# Tuning a Minibinder Against an IclR-Family Regulator

Our starting design was a small helical binder that laid its first and third helices, and a loop, against a bacterial DNA-binding transcriptional regulator of the IclR family.

Target sequence: MDKERAGIQSVEVGFALLDGLTRSRGPLMLKDLAAAAGMSAAKAHRYLVSFQRLGLVVQDARTARYDLGPAALKLGLASLARLDAMKLARERMPALMEAVGHTLALAVWGNRGPTIVHWEESPQAVTANLRLGDVMPLLASATGRCFAAYLPREITATLVQEELQHAARLRRTDLPADAAGVDALLREVRERGCARVVDTLLPGIVAFCAPVFDADGHLALGITTLGSIATFDPAWGGAVEAPLREAAERLSRDLGQADDTAARAPAAAAAR

Starting binder: SYQEFKQRLITLLENALDNAKKMSDKDFEQFEKNIDKLYEKFPQYMYTRKSADKVIRFINRYRLM

Computed backbone of the complex, before any changes:
Amino acid sequence: MDKERAGIQSVEVGFALLDGLTRSRGPLMLKDLAAAAGMSAAKAHRYLVSFQRLGLVVQDARTARYDLGPAALKLGLASLARLDAMKLARERMPALMEAVGHTLALAVWGNRGPTIVHWEESPQAVTANLRLGDVMPLLASATGRCFAAYLPREITATLVQEELQHAARLRRTDLPADAAGVDALLREVRERGCARVVDTLLPGIVAFCAPVFDADGHLALGITTLGSIATFDPAWGGAVEAPLREAAERLSRDLGQADDTAARAPAAAAAR
Amino acid sequence: SYQEFKQRLITLLENALDNAKKMSDKDFEQFEKNIDKLYEKFPQYMYTRKSADKVIRFINRYRLM
């Protein structure tokens, strides 16, 4: 312990047990929980008595296994209630604008599909026929592709099918022609962690959309950037995509997402 | 909005958790119906239902312990 900045050592040491339960996929026997926390079973038991008194831990009388208790859930619910993904995202838009140099939009999933709810226009704004409240197409927009890739199939399927039929009537060759093409497109979005369109929704416009996830791994919003093909770097990992994706990932971590990509909920798994 | 939905959901969950040890089976059933009604009002957020169900199951296990 740093004597110059005093803390309570037993609180810091004891938290390893709560962390062990947080990382576990289920309840643990005392022996396993103590091992996960790097302490003896005897030492662990003394901390667990206190955590049980506080409601942070419960022990199942039948199995003797320990798990997180109602006080831990209440702390989590209070934290989630105070998080506001849209508020945090809006606060970060000016700095992100400076980093990417292009117009930004924030989108959420509305009852009619992906809906623009915030617009941060670049000083070098292109003329785009997009407004707050516009509902974005799922296949023709970067925003839509991002939402379609990360939401459960049953939520998006009707809208995707309608868009496929519309694109077929217009003889579009820049969009998928069938379900297999949609699946391949959305798989690439999930693999890259970001969606891109080039000259697709709007003539001469390039866009990226990166997902923002909440603590439960659900898609909370999309951050979209767009600009003219003449000035916008369309490259993956480039001057636009990298800062956008990194900002979205950082926002997800600040909302409580785990620090590894294995914690992200894929759209198919969320549907189960 | 999603934020409005989330606040209402969390409020229902917190109230149930605070009262879990006092809840009868009928009280818990009414709580579950209130969750169902919330999702009926906001069907676009049904994709979060599995996560909400995990919290609901936690509350039920705890009230019965």

Helix 1 followed the target's helical surface from Pro70 to Ala81, while helix 3 reached the target's Leu73, Leu151 and His218. The loop rested on the target's Trp109.

Every structure and binding effect here is a prediction, presumably reasonable but never measured. We'll compare each mutant with the baseline, the best design up to that point.

## 1. Leu13Ala/Leu17Arg

Both leucines lay in helix 1, with Leu13 against the target's Leu77 and Leu17 against its Pro70, Leu73 and Lys74. The pair of substitutions was predicted to impair binding, so the baseline stayed.

No reliable pose emerged. Shrinking one side chain and charging the other probably spoiled the fit to this greasy patch.

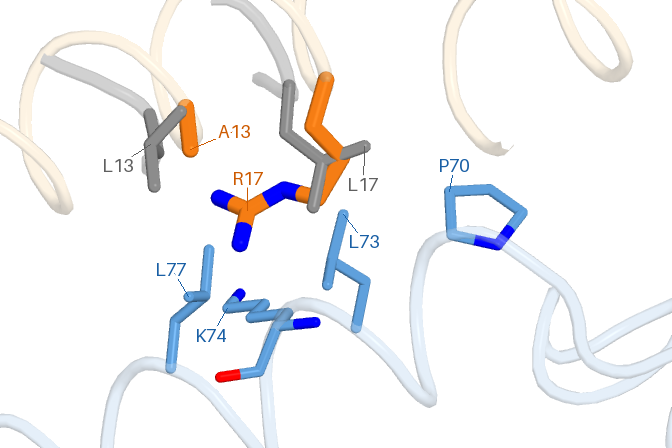
Leu13Ala/Leu17Arg beside the target's Pro70, Leu73, Lys74 and Leu77, with old side chains gray, new ones orange and target residues blue. In every panel, a dashed line is a polar contact in that particular model; the discussion ignores those that don't recur across predictions.

## 2. Glu14Gln/Phe42Tyr/Thr48Ser

Glu14 leaned on the target's Leu77 and Thr48 on its His218, while Phe42, in the loop, had no lasting contact. Predicted binding hardly moved, and we kept the baseline.

Gln14 preserved its contact, Tyr42 made none, and the smaller Ser48 only grazed the histidine. The binder's Gln3 also lost a hydrogen bond, but these conservative changes seemed tolerable together.

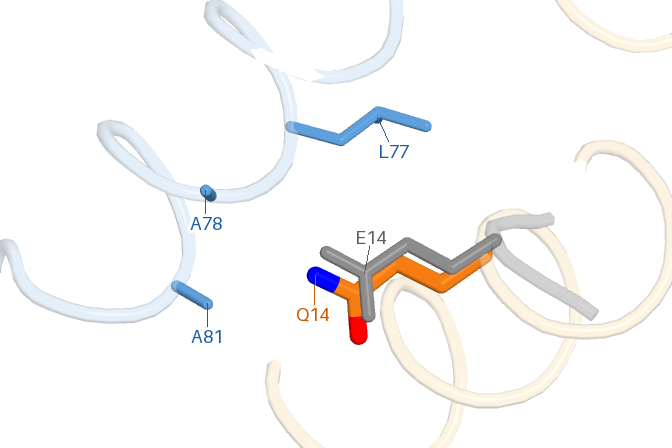
Glu14Gln near the target's Leu77, Ala78 and Ala81.

## 3. Lys6Gly/Ser51Val

Lys6, in helix 1, hydrogen-bonded to the target's backbone at Leu80 and Leu83, and Ser51, in helix 3, to its His218. This mutant was predicted to impair binding severely and was dropped.

It could not be placed with confidence. Neither replacement has a side chain that can hydrogen-bond, and glycine may also have loosened the helix.

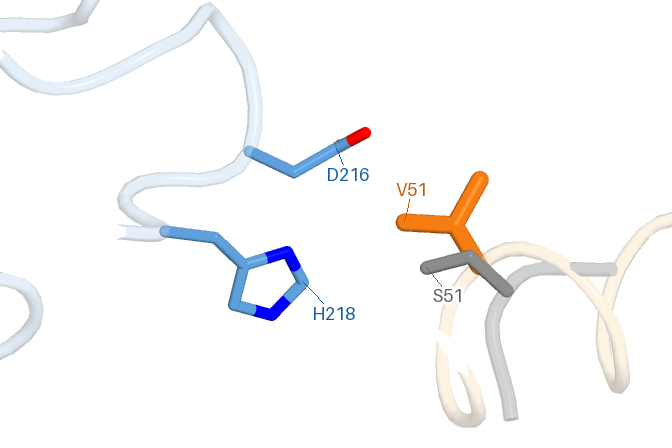
Ser51Val with the target's Asp216 and His218.

## 4. Lys6Glu/Gln44His/Ser51Val

Here the same two hydrogen-bonding residues changed along with Gln44, which nestled against the target's Trp109, Gly110 and Asn111. The prediction was for impaired binding, leaving the baseline in place.

Again the pose was uncertain. Ser51Val was a shared suspect, though reversing the charge at position 6 or putting a ring at 44 could also have hurt.

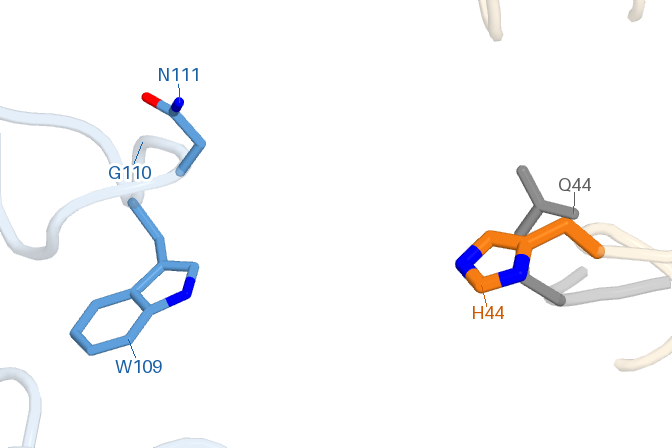
Gln44His beside the target's Trp109, Gly110 and Asn111.

## 5. Lys6Phe/Leu13Trp/Phe58Tyr

Lys6 bonded to the target's backbone, Leu13 touched its Leu77, and Phe58, in helix 3, covered its Leu68, Gly69, Pro70 and Leu73. Binding was predicted to stay about level, so the baseline held.

Phe6 now rested on the target's Leu80 and Trp13 on its Leu77. Tyr58 hydrogen-bonded to the target's backbone at Leu68 and Gly69 and still touched its Leu73, which the binder's Val55 no longer reached. Gains and losses may have cancelled.

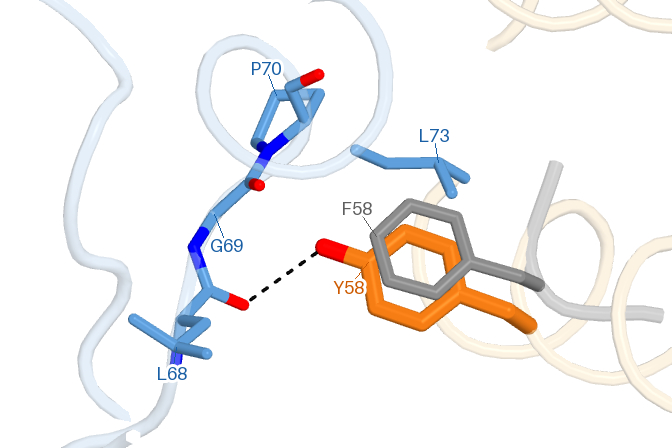
Phe58Tyr among the target's Leu68, Gly69, Pro70 and Leu73.

## 6. Gln3Glu/Thr48Ser/Ile59Val

Gln3 hydrogen-bonded to the target's Leu83 backbone and touched its Asp84. In helix 3, Thr48 met the target's His218 and Ile59 brushed its Leu73. Together, the substitutions were predicted to impair binding, and we set them aside.

There was no dependable pose. Thr48Ser had been tolerated earlier, so repulsion between Glu3 and the target's Asp84 seemed a likelier cause, although Ile59Val could not be excluded.

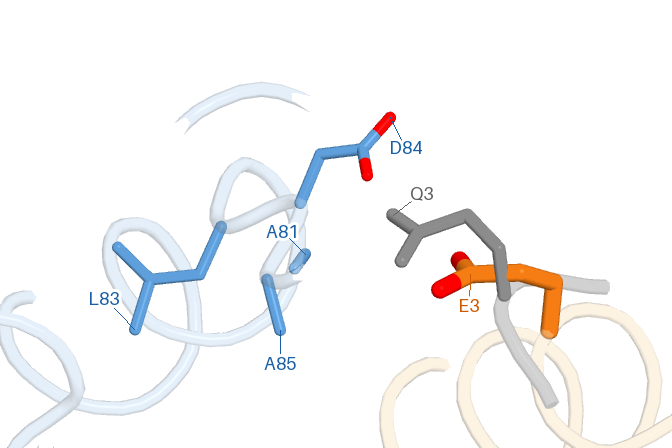
Gln3Glu near the target's Ala81, Leu83, Asp84 and Ala85.

## 7. Gln3Met/Glu14Gln/Leu17Met

Along helix 1, Gln3 met the target's Leu83 and Asp84, Glu14 its Leu77, and Leu17 its Pro70, Leu73 and Lys74. This combination was predicted to improve binding and became the baseline.

Met3 settled on the target's Ala85 and Ala220. Gln14 stayed on the target's Leu77, which Met17 added to its contacts and the binder's Ile10 let go. The binder's Tyr2 gained the target's Ala220, and Lys6 traded its backbone bonds for salt bridges to the target's Asp214 and Asp216. Flexible, hydrophobic methionines plausibly seated the helix better, but no substitution could claim the gain alone.

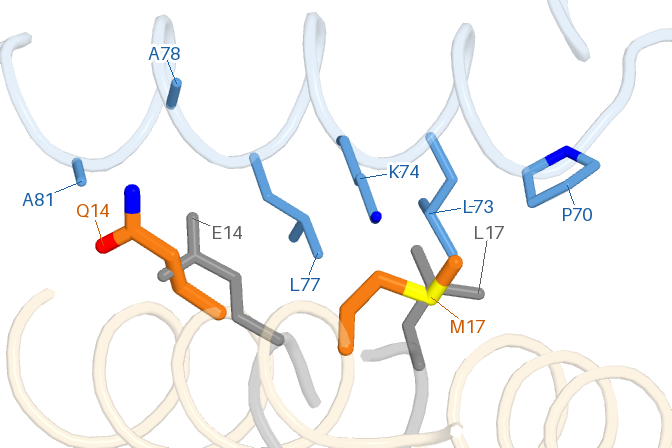
Leu17Met and Glu14Gln along the target's Pro70, Leu73, Lys74, Leu77, Ala78 and Ala81.

## 8. Gln7Lys

By now Gln7, in helix 1, only skimmed the target's Leu83. Lysine was predicted to improve binding, and we carried it forward.

Lys7 formed no persistent contact, although the binder's Met3 picked up the target's Met86. The benefit may have been indirect, or come from loose attraction to the target's Asp84.

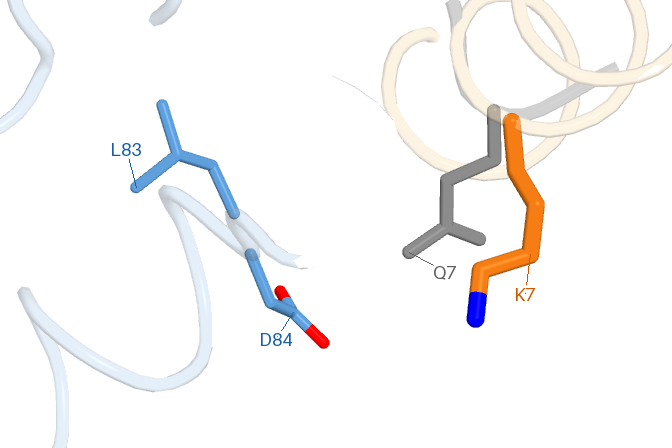
Gln7Lys near the target's Leu83 and Asp84.

## 9. Met3Gln/Leu13Ile/Tyr47Trp/Phe58Ile

Met3 touched the target's Met86 and Leu13 its Leu77. In helix 3, Tyr47 sat among the target's Leu151, Pro152, Ile155 and His218, and Phe58 against its Gly69, Pro70 and Leu73. Predicted binding was sharply impaired, and the baseline stood.

No convincing pose remained. Reshaping so many packing residues at once probably disrupted the fit.

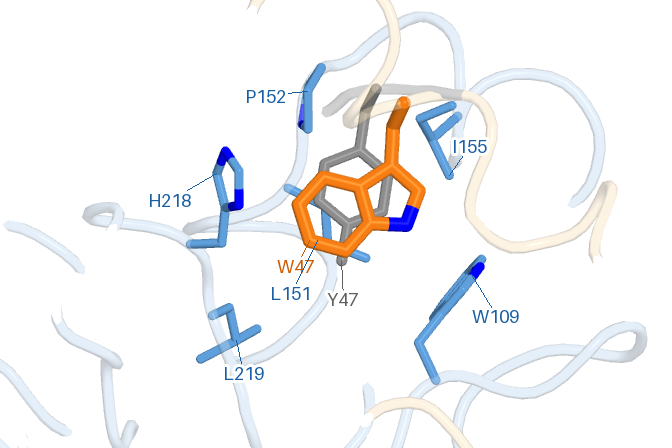
Tyr47Trp amid the target's Trp109, Leu151, Pro152, Ile155, His218 and Leu219.

## 10. Asp18Asn/Lys50Pro

Asp18, in helix 1, now made only glancing contact with the target's Lys74, and Lys50, in helix 3, had no regular partner. The mutant was predicted to improve binding and took over as baseline.

Asn18 still just brushed that lysine, and Pro50 stayed clear of the target. The contacts did not explain the gain, and proline is a surprising residue within a helix.

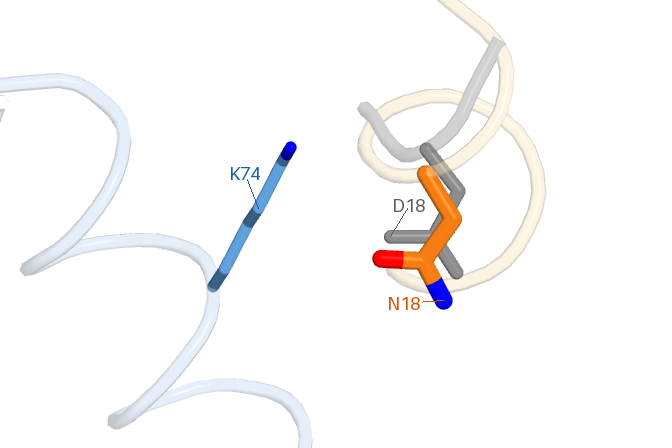
Asp18Asn beside the target's Lys74.

## 11. Met17Leu/Asn18Asp/Gln44Met

Met17 spanned the target's Pro70, Leu73, Lys74 and Leu77, Asn18 grazed its Lys74, and Gln44 lay against its Trp109, Gly110 and Asn111. These substitutions were predicted to impair binding greatly, and none was kept.

The binder found no reliable position. Leu17 and Asp18 had both been in the starting design, which cast suspicion on losing the polar amide at 44, though the reversions may have contributed.

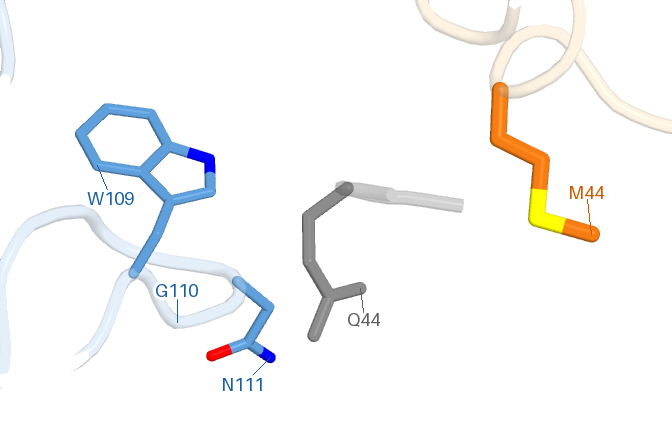
Gln44Met, laid onto the earlier design's pose, with the target's Trp109, Gly110 and Asn111.

## 12. Phe42Tyr

Phe42, in the loop, had no stable contact with the target. On its own, the substitution left predicted binding essentially unchanged and was not adopted.

Tyr42 made no contact either, so its hydroxyl presumably had little to offer.

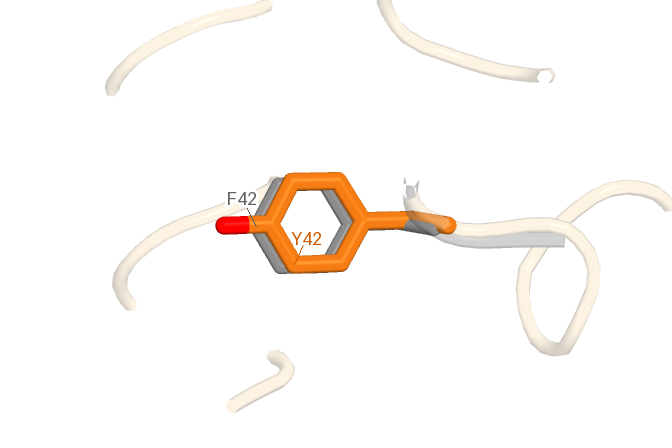
Phe42Tyr, with no target residue close enough to draw.

## 13. Leu12Gln

Leu12 belonged to helix 1 but did not engage the target. Glutamine was predicted neither to improve nor to impair binding appreciably, so leucine stayed.

Gln12 also remained out of contact, which probably explained the tolerance, although the binder's Met3 slipped off the target's Met86.

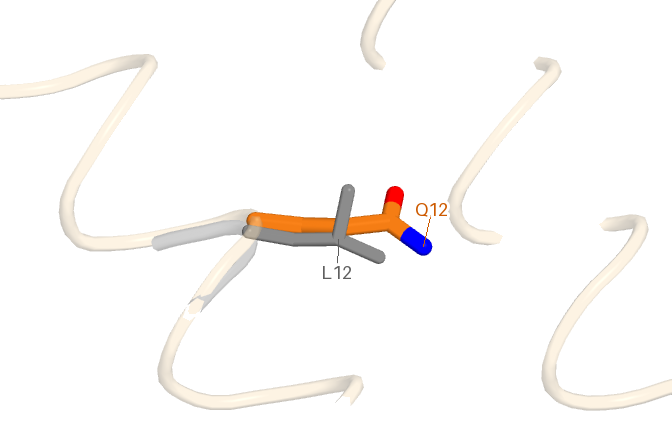
Leu12Gln, with no target residue near enough to show.

## 14. Arg8Glu/Gln14Arg/Met46Gln/Met65Gln

Of these residues, only Gln14 consistently touched the target, at Leu77. Arg8 in helix 1, Met46 in helix 3 and the terminal Met65 did not. The set was predicted to improve binding, giving us a new baseline.

Arg14 stretched across the target's Leu77 and Ala78, despite approaching its like-charged Arg82, while the others stayed off the interface. The longer side chain may have added packing, but the remote substitutions could equally have mattered.

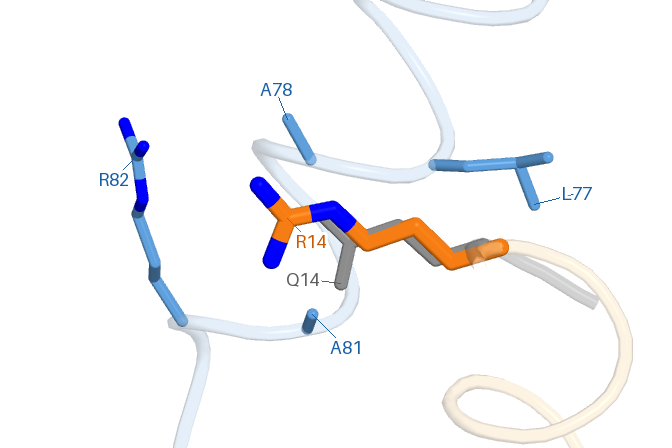
Gln14Arg with the target's Leu77, Ala78, Ala81 and Arg82.

## 15. Leu13Ser/Tyr47Glu/Tyr62Ile

Leu13 contacted the target's Leu77, Tyr47 its Leu151, Pro152, Ile155 and His218, and Tyr62, in helix 3, its Pro70. A large impairment of binding was predicted, and the baseline remained.

No trustworthy pose appeared. Putting polar serine and charged glutamate against hydrophobic surfaces was probably costly, as losing the ring at 62 may have been.

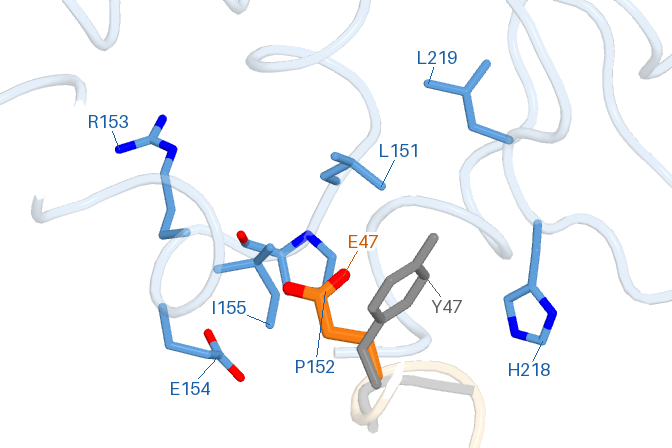
Tyr47Glu, laid onto the earlier design's pose, with the target's Leu151, Pro152, Arg153, Glu154, Ile155, His218 and Leu219.

## What this target wants

Mutant 14 was the best overall, with a confidently modelled interface and far better predicted binding than the start. It carried Gln3Met/Gln7Lys/Arg8Glu/Glu14Arg/Leu17Met/Asp18Asn/Met46Gln/Lys50Pro/Met65Gln.

Final binder: SYMEFKKELITLLRNAMNNAKKMSDKDFEQFEKNIDKLYEKFPQYQYTRPSADKVIRFINRYRLQ

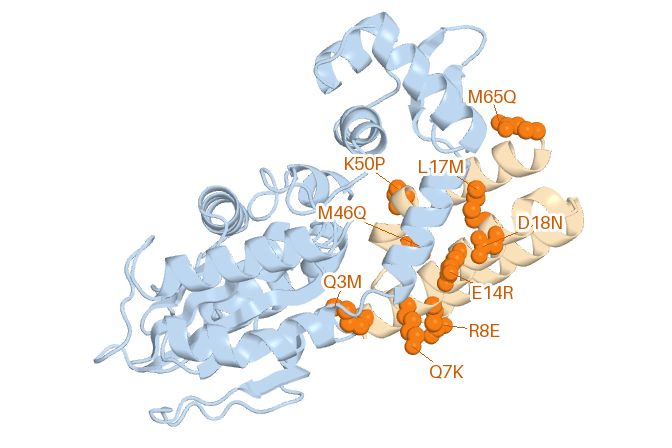
The final complex, with the target pale blue, the binder pale orange and side chains that differ from the start as orange spheres.

On helix 1, the predictions favored hydrophobic side chains: Met3 against the target's Ala85, Met86, Ala220 and Leu221, and Ile10, Leu13 and Met17 along its surface from Pro70 to Ala81. The binder's Tyr2 and Lys6 supplied polar partners for the target's Asp214, with Lys6 also reaching its Asp216. Lysine was preferred to glutamine at binder position 7, and a long arginine fitted at 14.

Elsewhere, the favored design kept Gln44 and Tyr45 against the target's Trp109, and Thr48 on its His218. It held the aromatic Tyr47 in the patch around the target's Leu151, and Val55, Phe58 and Tyr62 over its Pro70 and Leu73.

The predictions argued against small residues at binder position 13, charges at 3, 17 or 47, valine at 51, and replacing Gln44 or Tyr47. Each of those substitutions came with others, so these warnings apply most firmly to the combinations tried.